The target is a DUF1653 domain-containing protein from Archaea.

Target sequence: MKNFRYLKIKYEGLPKAGEIYRNFKGRKYVINGLTVDADDNQGRLRIEYTSLEDCEKYKSGTRFSSSLERFCGEKIIDEDNNIFKKGDIVKRFIKVYPITDGAKK

Starting binder sequence: GITISREGEEIEIKASPSDSLALLLLLRLRSKARKSKKISYKPELEGNSSTVTFEFDESSDDDDDVEADLKAFLKALQ

This is the structural model for those sequences.
Amino acid sequence: MKNFRYLKIKYEGLPKAGEIYRNFKGRKYVINGLTVDADDNQGRLRIEYTSLEDCEKYKSGTRFSSSLERFCGEKIIDEDNNIFKKGDIVKRFIKVYPITDGAKK
Amino acid sequence: GITISREGEEIEIKASPSDSLALLLLLRLRSKARKSKKISYKPELEGNSSTVTFEFDESSDDDDDVEADLKAFLKALQ
């Protein structure tokens, strides 16, 4: 410890409220924001997001919570599906950029 | 990617949130900061960026575990 007093860890590209992400199954979600997990003694961050599409288990408008690490991380696909093969390594969420160049009155 | 720089007494690690090595280092240091009054922890959020600053008391010689975690992180980057 004698060679430094400060260690900074800087992350870029955190999800922000209002941004839209697509999960690995192709479904869209909107980010509500970040929260501090009050029950976690380490103060870990969680990402809250809301579904924009129905799925088998949940209706559109359902609010979810995930750890920052899981949301920003990768998944190993455990079954074949229409998009990926078993064993593929994919990002859990990819940011979607809205098309906003339409003219308005 | 991961970028490491040093300026004086400050080491800075820049990473994306999906870089598991930097996240693991963050989690281990945060755990130590909760256990040691000689380590200060300050998270900041600014736009699309998050910065966590650990400040170590100059008398923190009992924090050899911190140096070990940093060395392990640096070795894993090779």
């Amino acid at each position: 410890m004698k060679n430094f007093r400060y260690l900074k860890i800087k992350y870029e590209g955190l999800p922000k409220a209002g941004e839209i992400y697509r999960n690995f199954k192709g479904r869209k979600y909107v980010i509500n924001g970040l929260t501090v997990d009050a029950d976690d003694n380490q103060g870990r961050l969680r990402i809250e997001y809301t579904s924009l599409e129905d799925c088998e288990k949940y209706k559109s408008g359902t609010r979810f919570s995930s750890s920052l690490e899981r949301f920003c991380g990768e998944k190993i696909i455990d079954e074949d599906n229409n998009i990926f093969k078993k064993g593929d390594i994919v990002k859990r969420f990819i940011k979607v950029y809205p098309i906003t160049d339409g003219a308005k009155k | 990617g991961i970028t490491i720089s040093r300026e004086g007494e400050e080491i800075e690690i820049k990473a994306s949130p999906s870089d598991s090595l930097a996240l693991l280092l963050l989690l281990r240091l945060r755990s130590k900061a909760r256990k040691s009054k000689k380590i200060s922890y300050k998270p900041e959020l600014e736009g699309n960026s998050s910065t966590v600053t650990f400040e170590f008391d100059e008398s923190s010689d009992d924090d050899d575990d911190v140096e070990a975690d940093l060395k392990a992180f640096l070795k894993a980057l090779q």

All structures and effects described here are computed predictions, not measurements.

## Design 1: Y41V and P43T

The prediction is that Y41V and P43T, both in the binder's third strand, together strengthen binding. The starting binder cannot be placed reliably on the target, so there are no earlier contacts to compare. Thr43 hydrogen-bonds to the backbone of target Gly43 and rests against target Leu45, while Val41 only grazes target Asn41 and Gln42. Threonine suits a strand better than proline and adds a hydroxyl, which may help, though neither edit is tested alone. This design becomes the parent sequence.

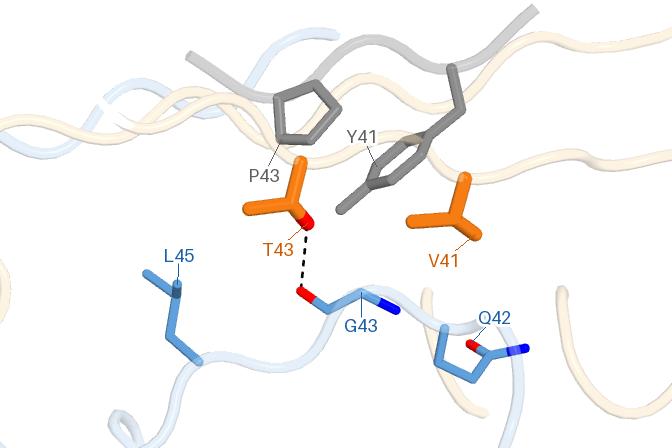
P43T and Y41V beside target Gln42, Gly43 and Leu45, with old side chains gray, new ones orange and target residues blue. In every panel, a dashed line is a polar contact in that particular model; a bond that most other predictions lack is treated as absent in the text.

## Design 2: A15Q

With the loop edit A15Q, the binder should bind about as avidly as the parent sequence. Ala15 makes backbone hydrogen bonds with target Lys10 and Glu12 and touches Tyr11, whereas Gln15 has no lasting contact. The pose shifts so that the binder's first residues take over these partners, which may explain the even result. The edit is not kept.

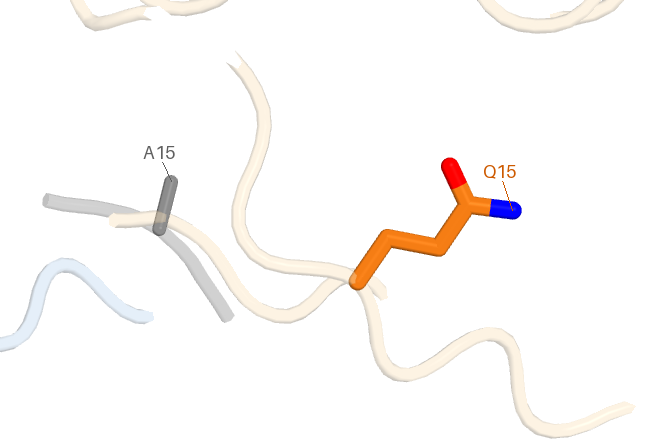
A15Q, with the old binder overlaid on the new pose and no target residue near enough to draw.

## Design 3: R30W, R34Y and F54L

Introduced together, R30W and R34Y in the first helix and F54L in the fourth strand lower the predicted affinity. In the parent sequence, binder Arg30 hydrogen-bonds to the backbone of target Gln42, and Arg30 and Arg34 form salt bridges with target Glu69 and Asp40, respectively. Binder Phe54 pairs its backbone with target Leu7. The variant has no reliable pose. Losing the arginines' charges is a plausible cause, but F54L may contribute. The edits are dropped.

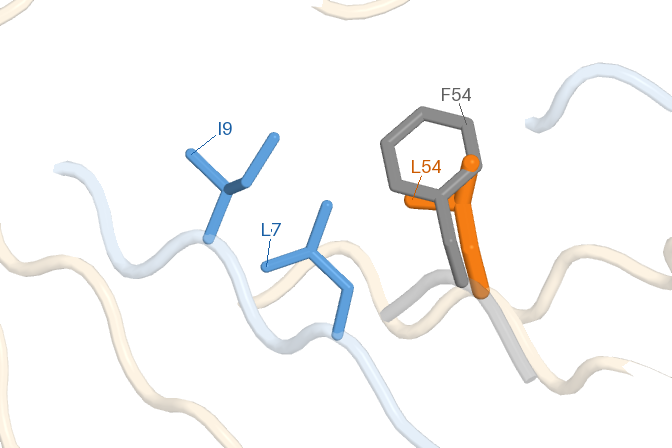
F54L beside target Leu7 and Ile9.

## Design 4: I11V and I13V

With I11V and I13V in its second strand, the binder is predicted to bind about as tightly as the parent sequence. Both positions keep their backbone hydrogen bonds, to target Tyr6, Lys8 and Lys10. Val11 still reaches target Phe4 and Leu7, although the shortened side chain at 13 loses Leu7. Valine is also branched and favors strands, which probably preserves the pairing. The parent sequence stays.

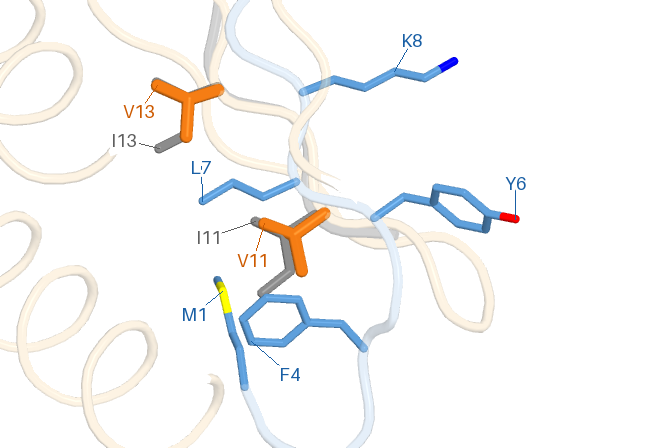
I11V and I13V near target Phe4, Tyr6, Leu7 and Lys8.

## Design 5: S20L and L29N

For the variant with S20L and L29N, both in the first helix, the computed strength of binding shrinks sharply. Binder Ser20 hydrogen-bonds to target Glu74 and binder Leu29 lies against target Leu7, but after the edits no dependable pose emerges. A polar contact loses its hydroxyl and a hydrophobic contact receives an amide, so either could be responsible. Neither edit is kept.

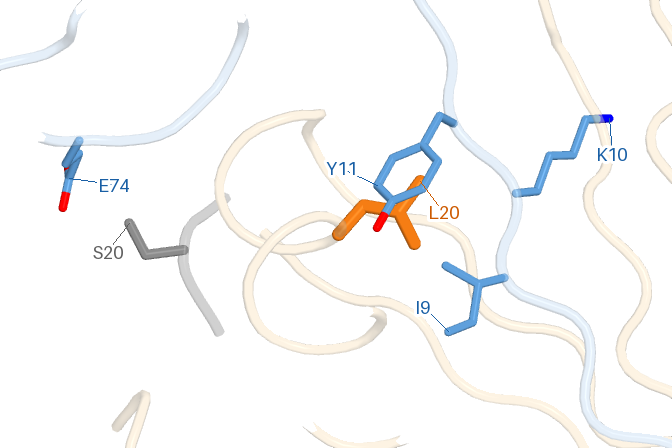
S20L near target Tyr11 and Glu74, with the variant overlaid on the earlier pose.

## Design 6: L27E

L27E, in the first helix, is expected to strengthen binding greatly. Binder Leu27 lies against target Glu69, a poor partner for a hydrocarbon side chain. Glu27 instead forms a salt bridge with target Arg44, the likely source of the gain, and may also offset the binder's nearby arginines. Elsewhere, binder Phe54 gains contact with target Ile9, while binder Ala15 loses its backbone bond to target Glu12. This design is the new parent sequence.

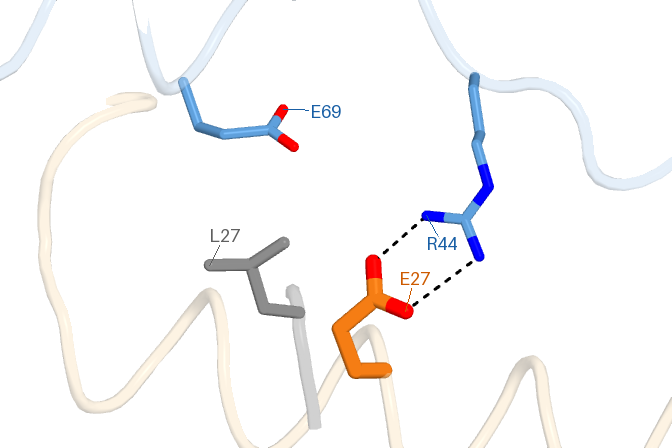
L27E with target Arg44 and Glu69.

## Design 7: S50A

The binder with S50A, in the fourth strand, should bind less avidly than the parent sequence. Serine and alanine make the same backbone hydrogen bond with target Tyr11, so local contacts do not explain the decline. Farther away, the salt bridge between binder Glu27 and target Arg44 disappears, which may matter more. The edit is set aside.

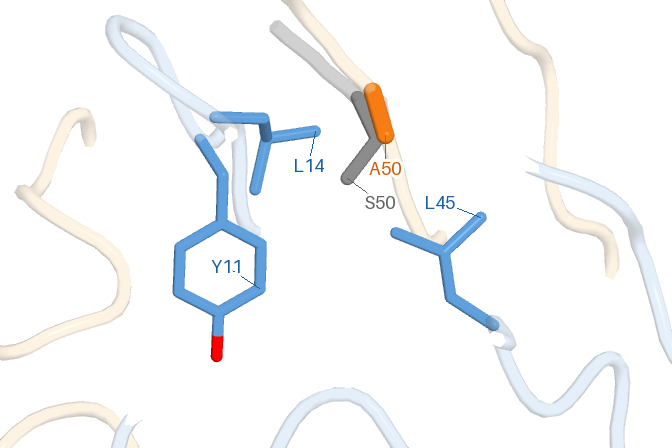
S50A near target Tyr11, Leu14 and Leu45.

## Design 8: E12T and R30L

E12T in the second strand and R30L in the first helix give a severely compromised predicted affinity. Binder Thr12 touches target Lys8 as the glutamate does. Binder Arg30 lies along target Gln42 and Arg44 and hydrogen-bonds to the backbone of Gln42 and Gly43, whereas Leu30 merely brushes Arg44. Those bonds seem to outweigh the repulsion between the arginines, although E12T may share the blame. Both edits are dropped.

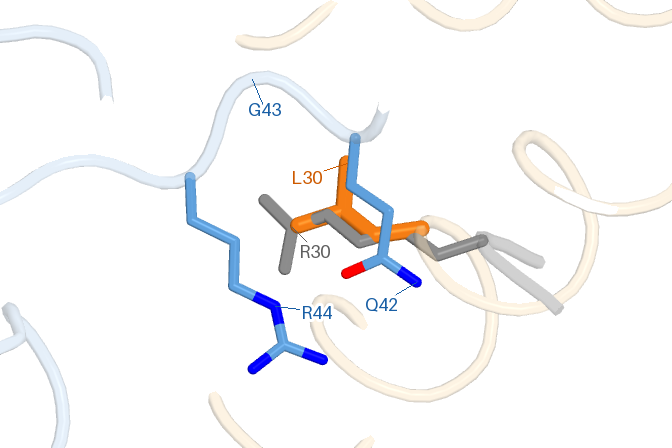
R30L beside target Gln42, Gly43 and Arg44.

## Design 9: E10R and N48D

With E10R in the second strand and N48D in a loop, the modelled binder holds the target far less tightly. Binder Glu10 forms a salt bridge with target Lys8. Arg10 keeps only the contact with target Tyr6, perhaps because it now shares the lysine's charge. Like the asparagine, binder Asp48 bonds through its backbone to target Gly13 and Leu14 and touches Lys16. The charge reversal is thus the likelier cause. The parent sequence is unchanged.

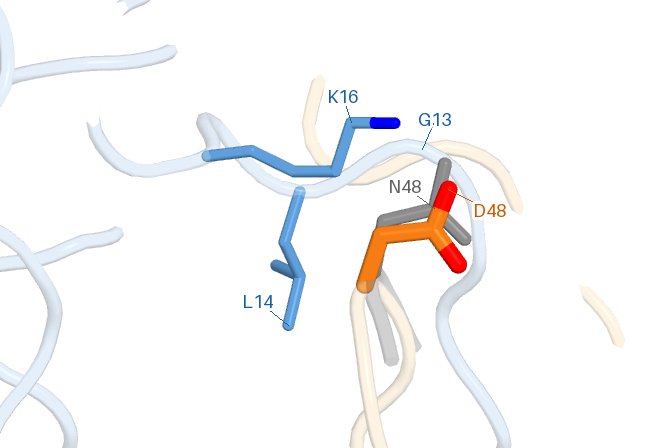
N48D with target Gly13, Leu14 and Lys16.

## Design 10: E9D, E12I and S50A

For the variant combining E9D in a loop, E12I in the second strand and S50A in the fourth, the predicted strength of binding grows. Binder Asp9 keeps the backbone bonds to target Arg5 and Tyr6 and trades contact with Phe4 for Tyr6. Binder Ile12 scarcely reaches target Lys8, which the glutamate touches. Binder Ala50 keeps its bond to target Tyr11 and now meets Leu45, a suitable partner for a methyl group.

Because S50A alone is unfavorable, the gain presumably comes from the other edits or from the combination. All three enter the parent sequence.

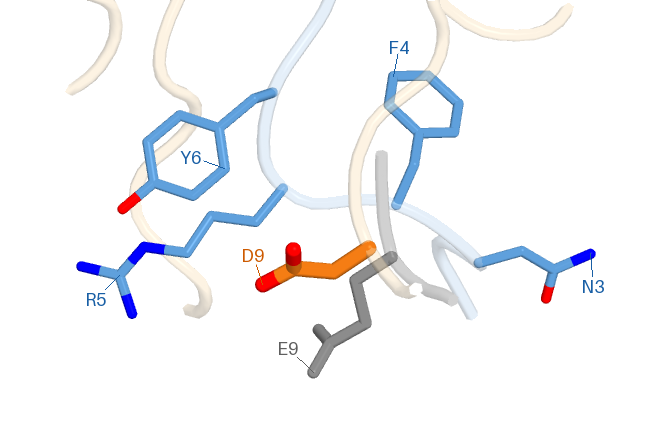
E9D beside target Phe4, Arg5 and Tyr6.

## Design 11: A15R and V66A

The prediction is that A15R in a loop and V66A in the second helix greatly weaken binding. Binder Arg15 retains alanine's backbone bond to target Lys10, adds contact with Ile9 and hydrogen-bonds to Tyr11. Binder Val66 rests on target Phe4, which Ala66 no longer reaches. Uncovering that ring may be costly, or arginine may fit poorly despite its new contacts. Neither edit is carried forward.

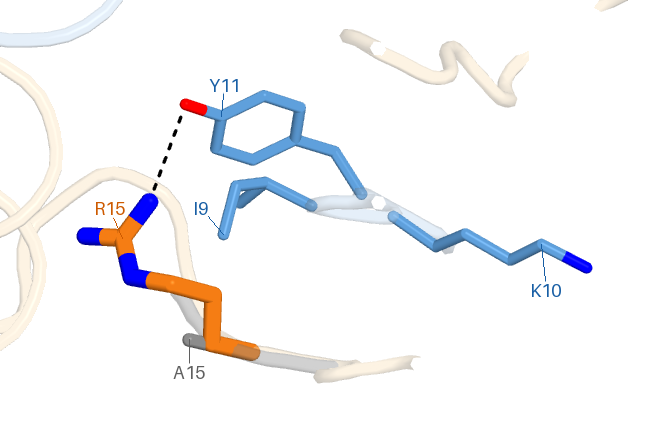
A15R near target Ile9, Lys10 and Tyr11.

## Design 12: E10M and F56W

The binder with E10M in the second strand and F56W in the fourth should bind far less avidly than the parent sequence. Binder Met10 touches target Tyr6 and Lys8 but cannot form glutamate's salt bridge. Binder Phe56 sits against target Phe4 and Leu7. The larger Trp56 leaves Phe4 and lies along Arg5, Tyr6 and Leu7, while binder Asp9 loses its hold on target Arg5. Both the missing charge and the added bulk could hurt. The edits are dropped.

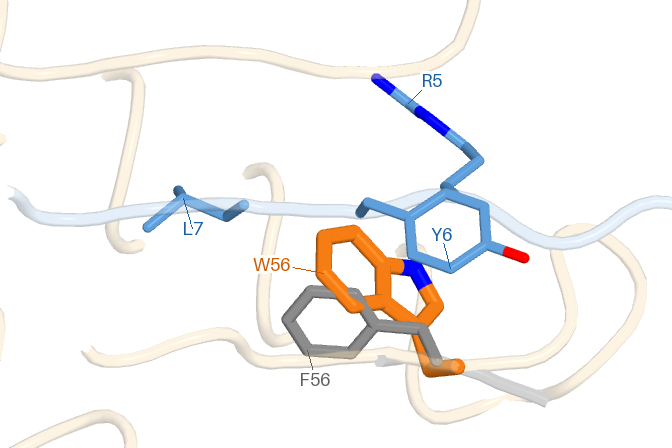
F56W with target Arg5, Tyr6 and Leu7, the old binder overlaid on the new pose.

## Design 13: F54Y

Introduced into the fourth strand, F54Y gives a much lower predicted affinity. Binder Tyr54 keeps phenylalanine's backbone bond to target Leu7 and its contact with Ile9, and even adds a hydrogen bond to the backbone of Gln42. Elsewhere, binder Pro17 loses target Tyr11 and Leu68, and binder Ser18 loses its bond to target Cys72. Accommodating the hydroxyl may displace the binder at a cost the new bond cannot repay. Phe54 stays.

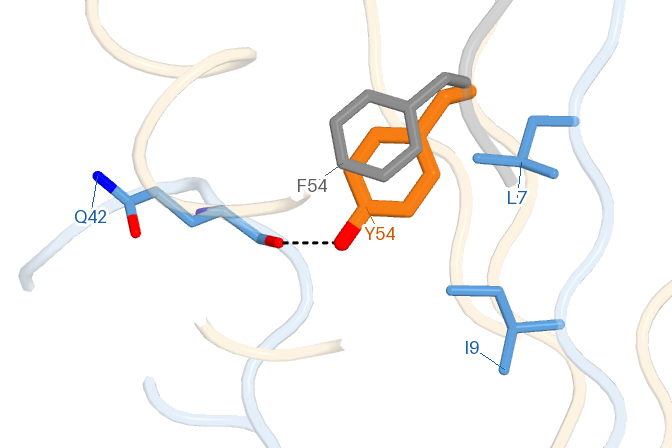
F54Y with target Leu7, Ile9 and Gln42.

## Design 14: K14T and V41Y

With K14T in the second strand and V41Y in the third, the binder is expected to bind much less tightly. Binder Thr14 still touches target Glu12 but lacks lysine's salt bridge to it. Binder Tyr41 contacts target Gln42 just as valine does, while binder Arg30 loses its close fit against that residue. The lost charge pair or crowding by the ring could account for the result. Both edits are discarded.

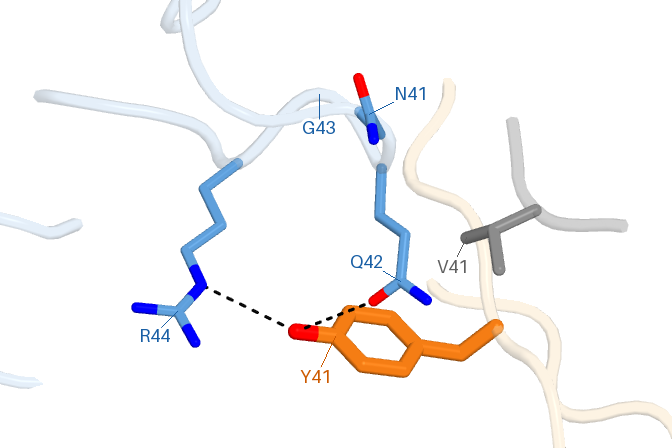
V41Y beside target Asn41, Gln42, Gly43 and Arg44.

## Design 15: L23A and V52I

For the variant with L23A in the first helix and V52I in the fourth strand, the computed strength of binding grows. Binder Leu23 lies against target Glu69, whereas Ala23 makes no persistent contact, and binder Pro17 now meets that glutamate. Binder Ile52 keeps valine's backbone bond to target Ile9 and extends to Tyr11. Withdrawing a leucine from an acid and adding hydrophobic contact with a ring could both help. This design becomes the parent sequence.

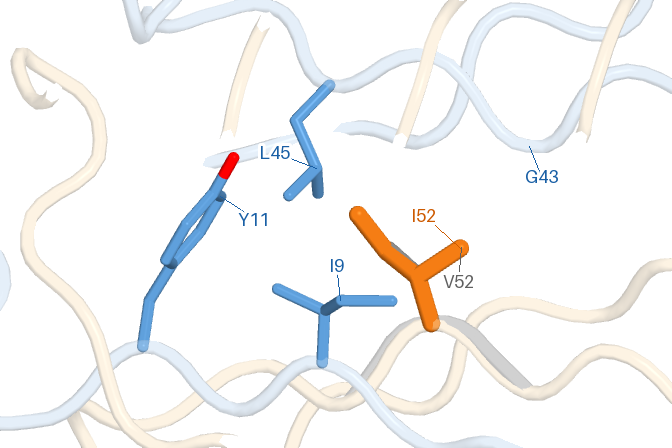
V52I near target Ile9, Tyr11 and Leu45.

## Design 16: I4V and R6N

I4V and R6N, in the first strand, are predicted to leave binding essentially unchanged. Neither isoleucine nor valine at binder position 4 engages the target consistently. Asn6 loses the hydrogen bond from binder Arg6 to the backbone of target Asn3, suggesting that this bond contributes little. The edits are not kept.

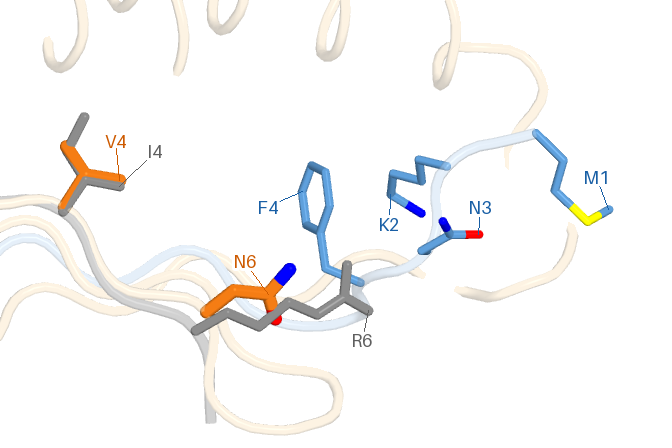
R6N and I4V near target Met1, Lys2, Asn3 and Phe4.

## What the predictions favor

Design 15 is the best overall, with a confidently modelled interface and far stronger predicted binding than the start. It carries E9D, E12I, L23A, L27E, Y41V, P43T, S50A and V52I.

Final binder sequence: GITISREGDEIIIKASPSDSLAALLLERLRSKARKSKKISVKTELEGNSATITFEFDESSDDDDDVEADLKAFLKALQ

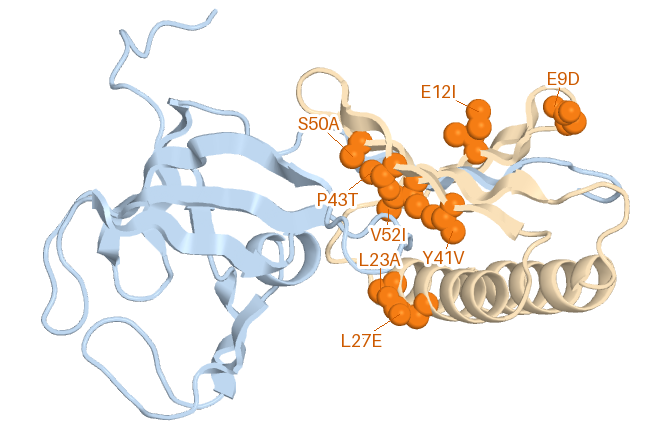
The final complex, with the target pale blue, the binder pale orange and side chains that differ from the start as orange spheres.

The predictions favor a binder that pairs its backbone with both sides of the target's Arg5 to Tyr11 segment, using positions 9 to 15 on one side and 50 to 56 on the other. Hydrophobic side chains cover this region. Binder Ile11, Phe56, Val66 and Leu70 meet target Phe4, binder Leu29 meets Leu7, binder Leu26 and Phe54 meet Ile9, and binder Pro17 and Ile52 meet Tyr11. Valine appears acceptable at 11 and 13.

Around these contacts, the predictions favor complementary charges. The clearest case is binder Glu27 opposite target Arg44. Designs with several edits also support binder Glu10 opposite target Lys8 and binder Lys14 opposite target Glu12. They likewise support binder Arg30 and Thr43 as hydrogen-bond donors to the backbone of the target's Gln42 and Gly43 loop.

The clearest things to avoid are tyrosine at binder position 54 and leucine at 27. On less direct evidence, avoid removing the charges at 10, 14 and 30, placing bulkier rings at 41 or 56, making 29 polar or shortening 66. A new local contact is no guarantee of better predicted binding when the rest of the interface has to move to allow it.